The target is an acetyltransferase of the GNAT family from Eubacteriales, and the sequence used may represent a single domain of the protein. Its binding site is assembled from helices, strands and loops, and combines hydrophobic side chains with accessible backbone groups and several charged residues.

Target sequence: MKIEYRKAETEDAEMLVNIYNASFYSDYRRFGACPGYGKTIEMMEASIRDNPKYIILCDNKPVGCVSCKMQEMRVYEITCLCIVPEYQGKGIGTQAVRFVKTLYEDWEKITLVTPVDKKENVKFYTEKCGFRIVSTETDGNVELARFVLEKQISTAE

Starting minibinder sequence: MKLSPEIIEALDEVSSIMAILATAQNSDTSDEEALKVYLELLKKLMKKRGIDPDEIDEAVIEEVKKRLEKRRKRLQR

This is the structural model for those sequences.
């Protein structure tokens, strides 16, 4: 299994709509609407311009997307990490986070926010990716955790 | 504001759903998209609860925009 990444251009919008539709279909079914499901090509083109995206390829097949943007100098936020269902649970998400570490050489922190009650996501980011929770906040009735991954500074002795 | 308790409860529930949906896996959503999805969820929830969707007036829309703006600022800090 060979995992590669390609920076999305606006010409990739239809492909990304298909990846997002597959990845967010379960949320759409559960709630009746989901921001990631049903984007138009025009909406995705704008999203590609505003939030740099990388298509995740598994054996040359597009299977996911990781999107990051600078929050402030040397601090980057993962704004989307999604993988189509049949490729989930194969370590592709963990590898995508490692890719983000190589993408921005100046990075000191990588951040994201997810609900505390999404325990599988919490476990994934803390146990598989090395994030720690630095704060929690309430949004509506949901407790959101802010996760940070800090670049390790090795002190050779 | 003059929002009914029923509408406030619906807004609170939709805000919670949006928080679930629009974090780490959907934070690349524009304000316009977020508003559209929020209102779509609100309409569905109001219909389920027997609340007339025509009660979504300018005051309700401004409250929705306020809640989305507050969430956006929180995520940036």
């Amino acid at each position: 299994m060979k995992i590669e990444y390609r920076k999305a251009e606006t010409e990739d919008a239809e492909m990304l709509v298909n990846i997002y539709n597959a990845s967010f279909y379960s949320d759409y079914r559960r709630f009746g609407a989901c921001p990631g499901y049903g984007k138009t090509i025009e909406m995705m083109e704008a999203s590609i311009r505003d939030n740099p995206k990388y298509i995740i390829l598994c054996d040359n097949k597009p299977v996911g997307c990781v999107s990051c943007k600078m929050q402030e100098m040397r601090v980057y936020e993962i704004t989307c990490l999604c993988i189509v269902p049949e490729y989930q649970g194969k370590g592709i998400g963990t590898q995508a986070v490692r890719f983000v570490k190589t993408l921005y050489e100046d990075w000191e922190k990588i951040t994201l926010v997810t609900p505390v009650d999404k325990k599988e996501n919490v476990k994934f980011y803390t146990e598989k990716c090395g994030f720690r929770i630095v704060s929690t906040e309430t949004d509506g009735n949901v407790e959101l955790a802010r996760f940070v991954l800090e670049k390790q500074i090795s002190t050779a002795e | 504001m003059k929002l009914s308790p029923e509408i406030i409860e619906a807004l609170d529930e939709v805000s919670s759903i949006m928080a679930i949906l629009a974090t780490a896996q959907n934070s690349d959503t524009s304000d316009e998209e977020a508003l559209k999805v929020y209102l779509e969820l609100l309409k569905k929830l109001m219909k389920k609860r027997g609340i007339d969707p025509d009660e979504i007036d300018e005051a309700v829309i401004e409250e929705v925009k306020k809640r989305l703006e507050k969430r956006r600022k929180r995520l940036q800090r």

All structures and binding changes described here are computational predictions for each variant, not measurements.

The 77-residue binder has three helices. On helix 1, I17, I20 and L21 gather around target F31, while A19 rests against target D139, V142 and L144. The following loop, residues 23 to 29, forms backbone hydrogen bonds with the target strands at T79 and V113. Helix 2 covers the target loop from G32 to P35, and helix 3 reaches target E137, D139 and R146. Each round applies substitutions to the best design so far, termed the reference.

Round 1 tests T29S, which, per the model, probably does not alter affinity for the target. Binder T29, in the loop, lies against target P35. Serine lacks the methyl group and instead hydrogen bonds to target K39, while binder R74 loses its backbone hydrogen bond to target R146. These changes may roughly cancel, and the starting design remains the reference.

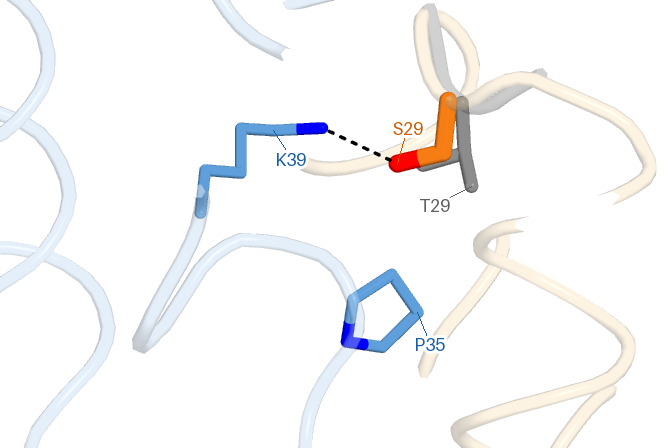
The T29S substitution, with the old side chain in gray, the new one in orange, and target P35 and K39 in blue. Dashes in these pictures mark polar contacts in a single prediction; some don't hold up in repeat predictions, and the text doesn't count them.

Round 2 introduces Q25P, and predicted binding is probably tighter than in the reference. The glutamine in the binder loop touches target F24, whereas proline contacts target L81 and forms a backbone-to-backbone hydrogen bond with it. Nearby, binder A24 and S27 gain hydrogen bonds to target T114 and T79, respectively, although some contacts disappear, including those of binder T23 with target P115 and binder N26 with target G36. Proline restricts backbone rotation and may hold the loop in a shape that suits the target strands. Q25P is carried forward.

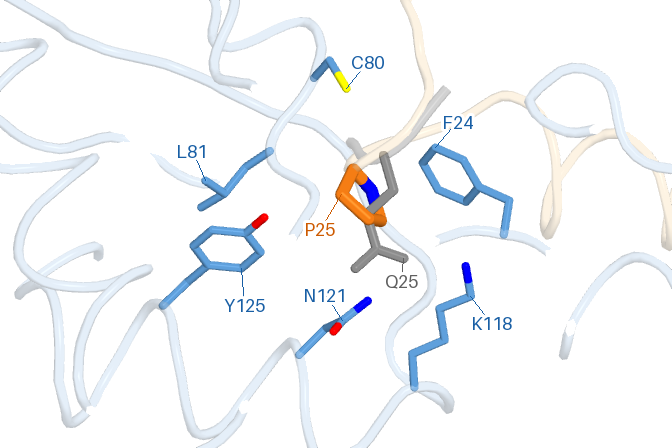
Q25P with target F24, C80, L81, K118, N121 and Y125.

For the K66R variant of round 3, the computed affinity holds steady. Neither lysine nor arginine at this helix 3 position makes a lasting contact with the target, and the positive charge is conserved. The substitution is not retained.

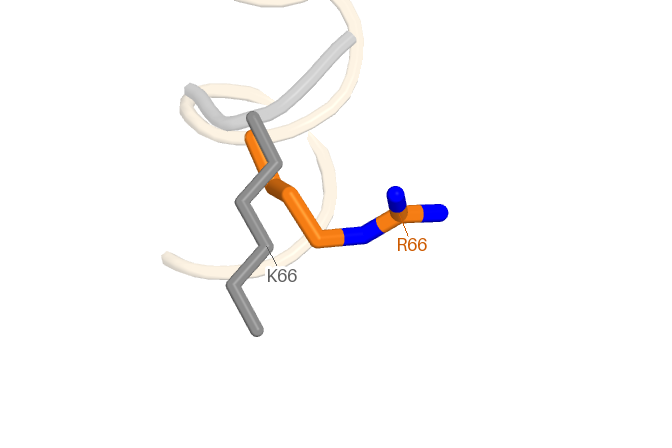
K66R, with no target residue near enough to be drawn.

Round 4 revisits T29S, now in the presence of P25, and the model indicates that affinity is probably unchanged. Serine only grazes target P35 and K39, giving up the firmer contact of threonine with P35, and the backbone of binder R77 gains a hydrogen bond to target R146. The threonine methyl again appears dispensable, and the reference stands.

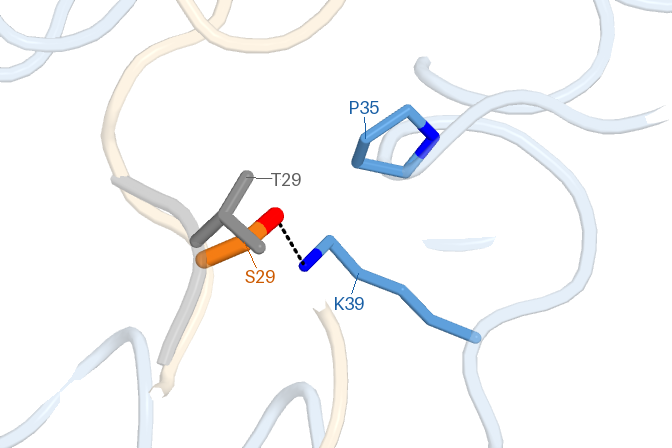
T29S beside target P35 and K39.

In round 5, P25M gives a complex that is modelled as probably looser than the reference. Methionine contacts target F24, as glutamine does, and lacks the backbone hydrogen bond to target L81. Binder A24 also loses its contact with target L112 and its hydrogen bond to T114. Since both flexible side chains fare worse than proline, loop geometry seems more important here than hydrophobic bulk. P25 is kept.

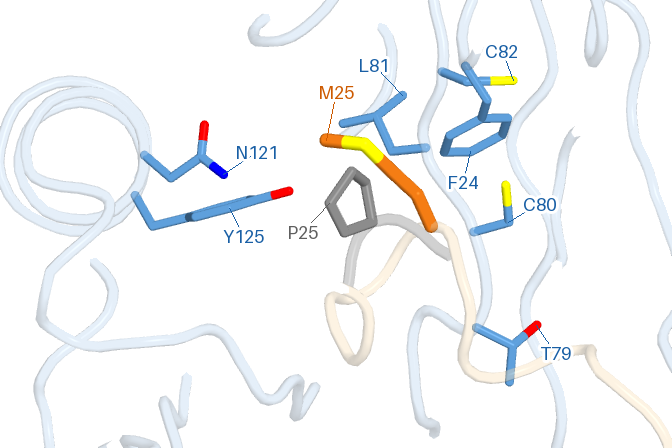
P25M among target F24, T79, C80, L81 and Y125.

For E40V, in round 6, the predicted affinity stays level. Glutamate on helix 2 only brushes target A33, and valine settles against it more fully. This small nonpolar contact apparently adds little, and E40 is retained.

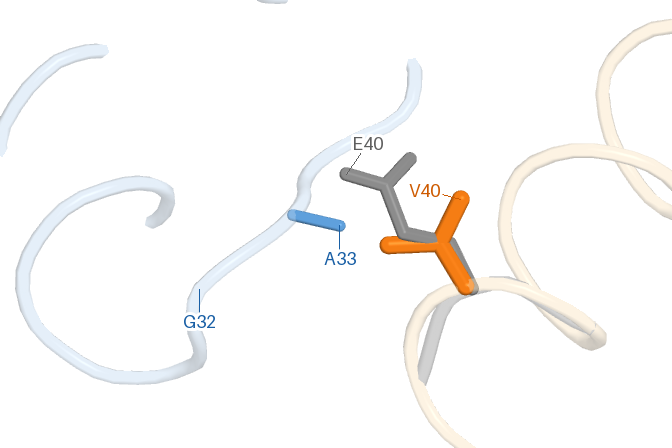
E40V next to target G32 and A33.

Round 7 combines A24G/T29S/E40K, which, according to the model, probably lowers affinity. Binder A24 sits against target L112 and hydrogen bonds through its backbone to V113 and T114, but glycine keeps only faint contact with them. Binder S29 bonds to target K39, and K40 meets target A33. Loss of the alanine anchor is a plausible cause, although this variant does not isolate it. None of the substitutions is adopted.

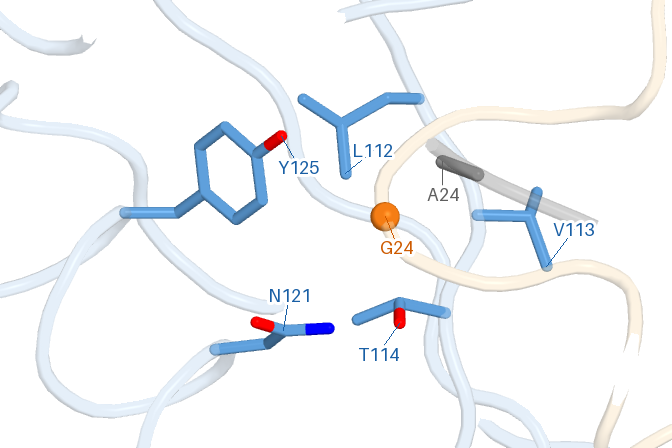
A24G with target L112, V113, T114, N121 and Y125.

Round 8 examines A24G/R49K/I61V, and computed binding is probably weaker than in the reference. Glycine preserves the backbone pairing with target V113 but not the contacts with L112 and T114. Binder positions 49 and 61, on helices 2 and 3, have no persistent target contact before or after. The visible losses thus lie at position 24, though effects on the binder's own fold cannot be excluded. The reference is unchanged.

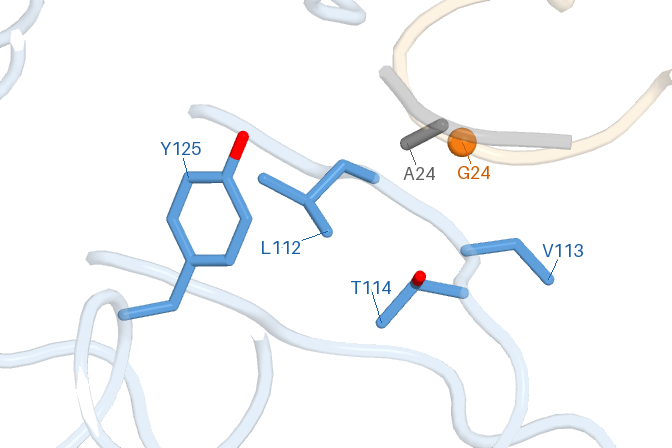
A24G facing target L112, V113, T114 and Y125.

For the I17E/V37N/R77F variant of round 9, the predicted affinity declines sharply. In the reference, binder I17 lies on target F31, V37 on helix 2 covers target A33, C34 and P35, and the terminal R77 forms a salt bridge with target E137. The variant cannot be placed reliably on the target, so its contacts are unknown. Polar groups in the hydrophobic patch and removal of the salt bridge could each contribute. The variant is discarded.

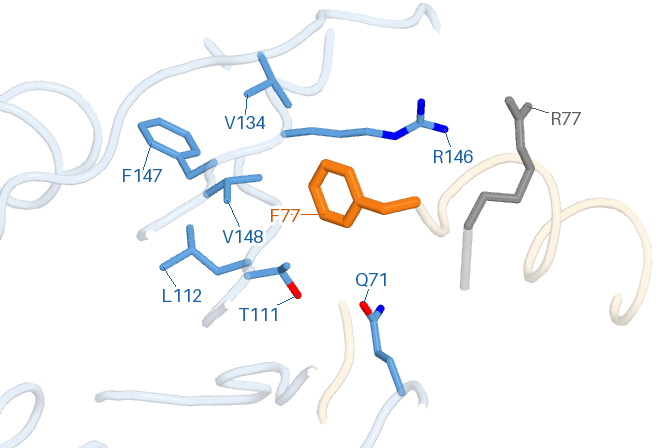
R77F with target Q71, V134, R146 and V148.

Round 10 tests T23F, which the model suggests probably reduces affinity. Binder T23, at the start of the loop, fits against target V113 and L144, whereas phenylalanine contacts T114. The adjacent A24 loses its hold on target L112 and V113, and binder I20 loses its backbone hydrogen bond to target K118. The ring is likely too large to fit without displacing the loop, and T23 stays.

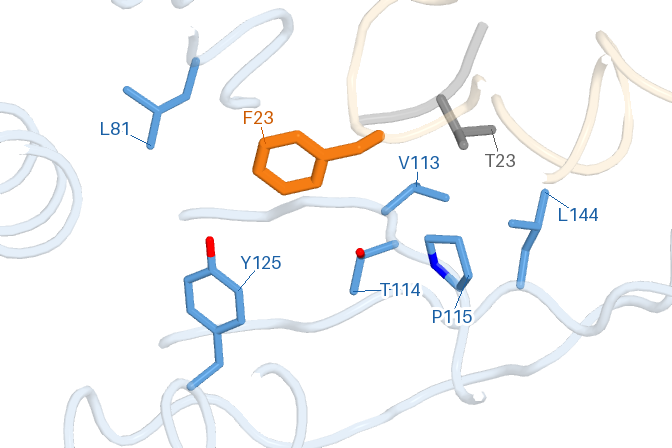
T23F among target V113, T114, P115 and L144.

In round 11, A24G/K36I/K44I is probably indistinguishable from the reference in predicted binding. G24 again keeps only the pairing with target V113. On helix 2, position 36 remains at the fringe of target M43, while I44 closes against target G32, which lysine scarcely reaches. Binder I20 loses contact with target F31. One or both isoleucines may offset a cost of glycine, but the set is not carried forward.

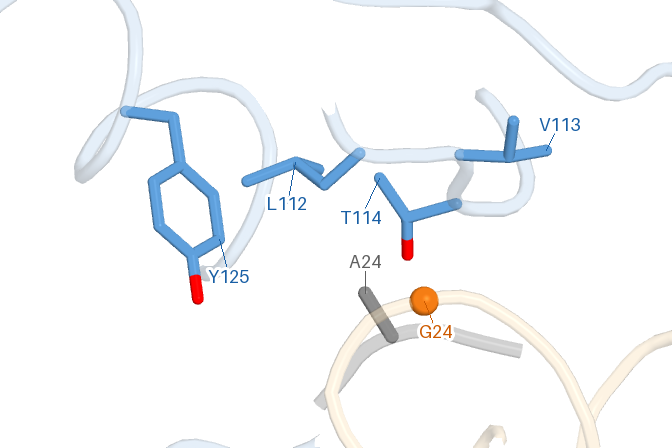
A24G near target L112, V113, T114 and Y125.

For A24G/T29S, in round 12, the modelled affinity falls. G24 lacks the contacts of alanine with target L112 and T114, S29 trades target P35 for a hydrogen bond to K39, and binder S27 loses a hydrogen bond to the backbone of target T79. Because T29S alone is neutral on this same reference, the comparison points to A24G. Glycine presumably both removes useful packing and makes the loop more flexible. The reference is kept.

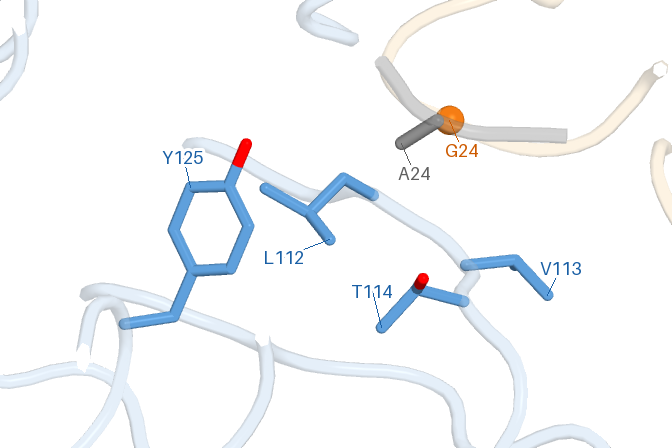
A24G alongside target L112, V113, T114 and Y125.

Round 13 combines I17V/E33K/L41A, which, per the model, probably lowers affinity by a large margin. In the reference, binder I17 and L41 both contact target F31, L41 also meets A33, and E33 on helix 2 pairs with target K39 while resting on M43. No dependable binding mode emerges for the variant. Smaller side chains could leave F31 poorly covered, and K33 could repel target K39, but these effects cannot be separated. The set is rejected.

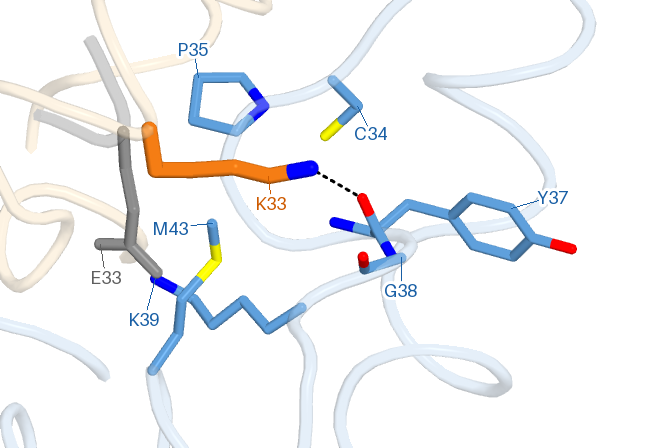
E33K with target C34, P35, K39 and M43.

Round 14 introduces S15D/T29S/K44I, and modelled binding is probably tighter than in the reference. On helix 1, S15 has no stable target contact, while D15 lightly touches target D139, an acidic pairing that does not explain a gain. The neighboring binder S16, however, adds a hydrogen bond to target N141. S29 loosens its contact with target P35, and I44 again lies against target G32. A nonpolar side chain may suit the backbone exposed at this glycine, consistent with round 11, but K44I is not tested alone. All three substitutions enter the reference.

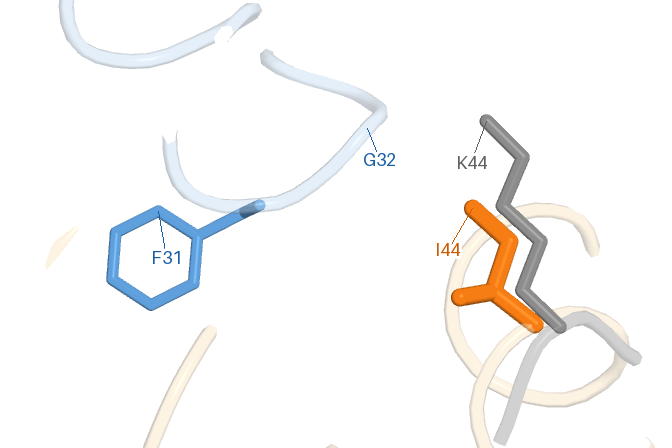
K44I beside target F31 and G32.

For the E40M/L41Y/R77F variant of round 15, the computed affinity drops steeply. Binder E40 and R77 are only marginally engaged in the current reference, whereas L41 sits on target F31 and A33. The variant has no trustworthy modelled position from which to read new contacts. A larger, more polar tyrosine may fit this patch poorly, but R77F also occurs in round 9, and no single cause can be assigned. The reference stands.

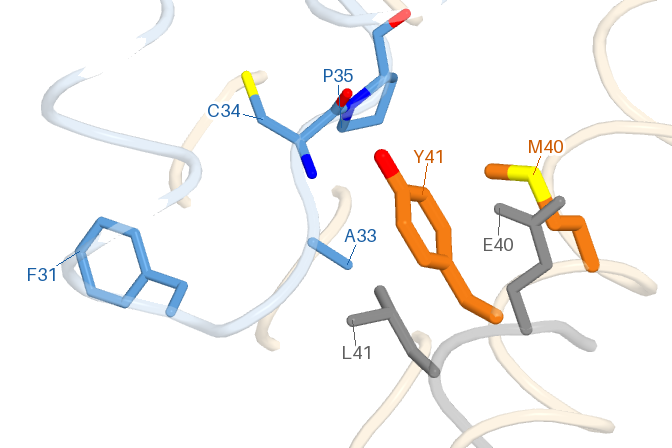
L41Y and E40M with target F31, A33, C34 and P35.

Round 16 tests A22T/A34N, which the model indicates probably boosts affinity. At the end of helix 1, T22 skims target P35 much as alanine does, and N34 on helix 2 newly comes within light contact of it. Binder S29 now rests on P35 as well, while binder P25 loses its packing against target L81 but keeps the backbone hydrogen bond. The larger side chains may enclose P35 better, although such slight contacts do not fully explain the result. Both substitutions are carried forward.

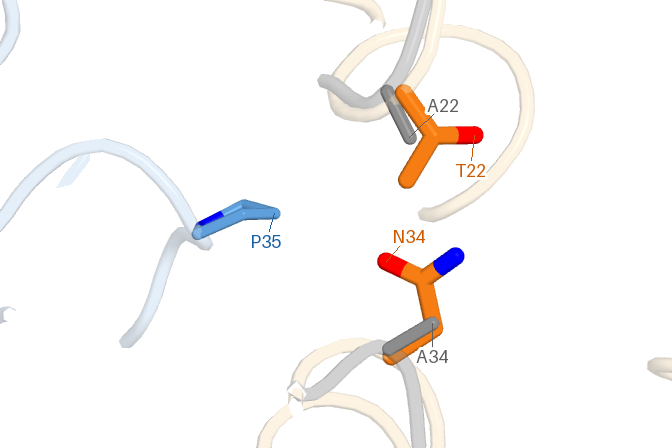
A22T and A34N around target P35.

In round 17, K36R is predicted to bind probably no differently from the reference. Lysine on helix 2 makes glancing contact with target M43, and arginine adds only a similarly weak approach to C34. Neither forms a salt bridge with the target, and K36 is retained.

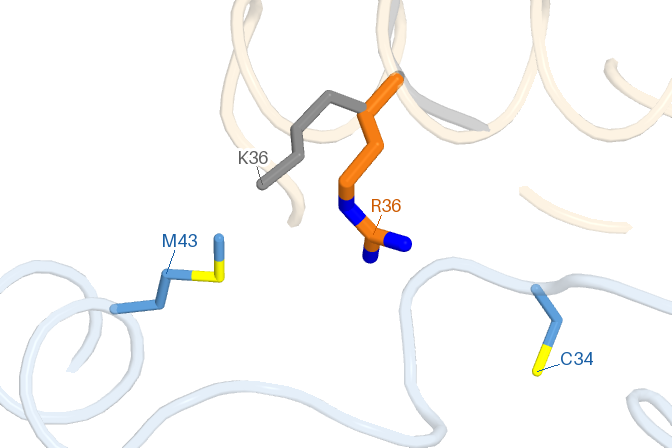
K36R near target C34 and M43.

For A24L/E33L/E40Q, in round 18, the predicted affinity holds steady. Binder L24 keeps the backbone bonds of alanine and extends its packing from target L112 to I78, T79, C80 and Y125. L33 contacts target P35 and K39 but cannot form the salt bridge, Q40 leans on target A33, and binder I20 loses its hydrogen bond to target K118. Better filling at position 24 may balance the lost polar interactions, though the individual effects are unresolved. The set is not adopted.

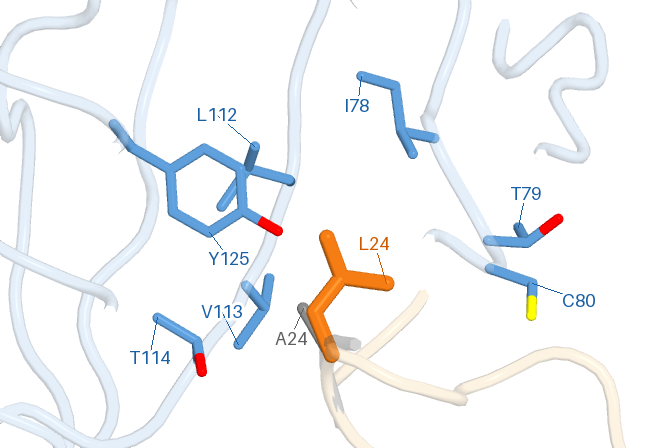
A24L among target I78, T79, C80, L112 and Y125.

The best design overall is the round 16 variant, which carries S15D/A22T/Q25P/T29S/A34N/K44I. It is predicted to bind far better than the starting design, and its interface is modelled with confidence.

Final sequence: MKLSPEIIEALDEVDSIMAILTTAPNSDSSDEENLKVYLELLKILMKKRGIDPDEIDEAVIEEVKKRLEKRRKRLQR

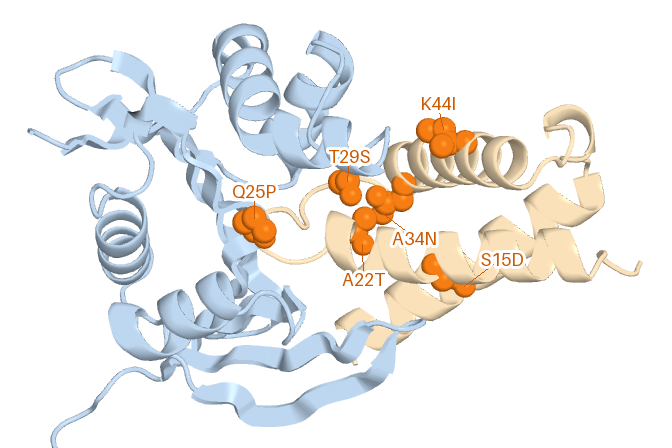
The final complex, with the target in pale blue, the binder in pale orange, and side chains that differ from the start as orange spheres.

The predictions favor a binder whose loop pairs backbone to backbone with target T79, L81 and V113. In that loop, proline is preferred to glutamine or methionine at position 25, and compact threonine to phenylalanine at 23. Position 24 generally does better with alanine than glycine, and accommodates leucine in the one combination tried. Binder D28 engages target Y20, K53 and T79, and binder R71 and R74 meet the acidic patch of target E137 and D139, although these binder positions are never varied.

The favored designs also cover target F31 to P35 with aliphatic side chains at binder positions 17, 20, 21, 37 and 41, and keep E33 opposite target K39. D15, I44, T22 and N34 are supported only as parts of combinations, while the single substitutions tried at 29, 36, 40 and 66 make little predicted difference. The predictions argue against glycine at 24, an aromatic ring at 23 and, most strongly, combinations that put smaller or more polar side chains on the aliphatic face while also reversing the charge at 33 or replacing R77 with phenylalanine.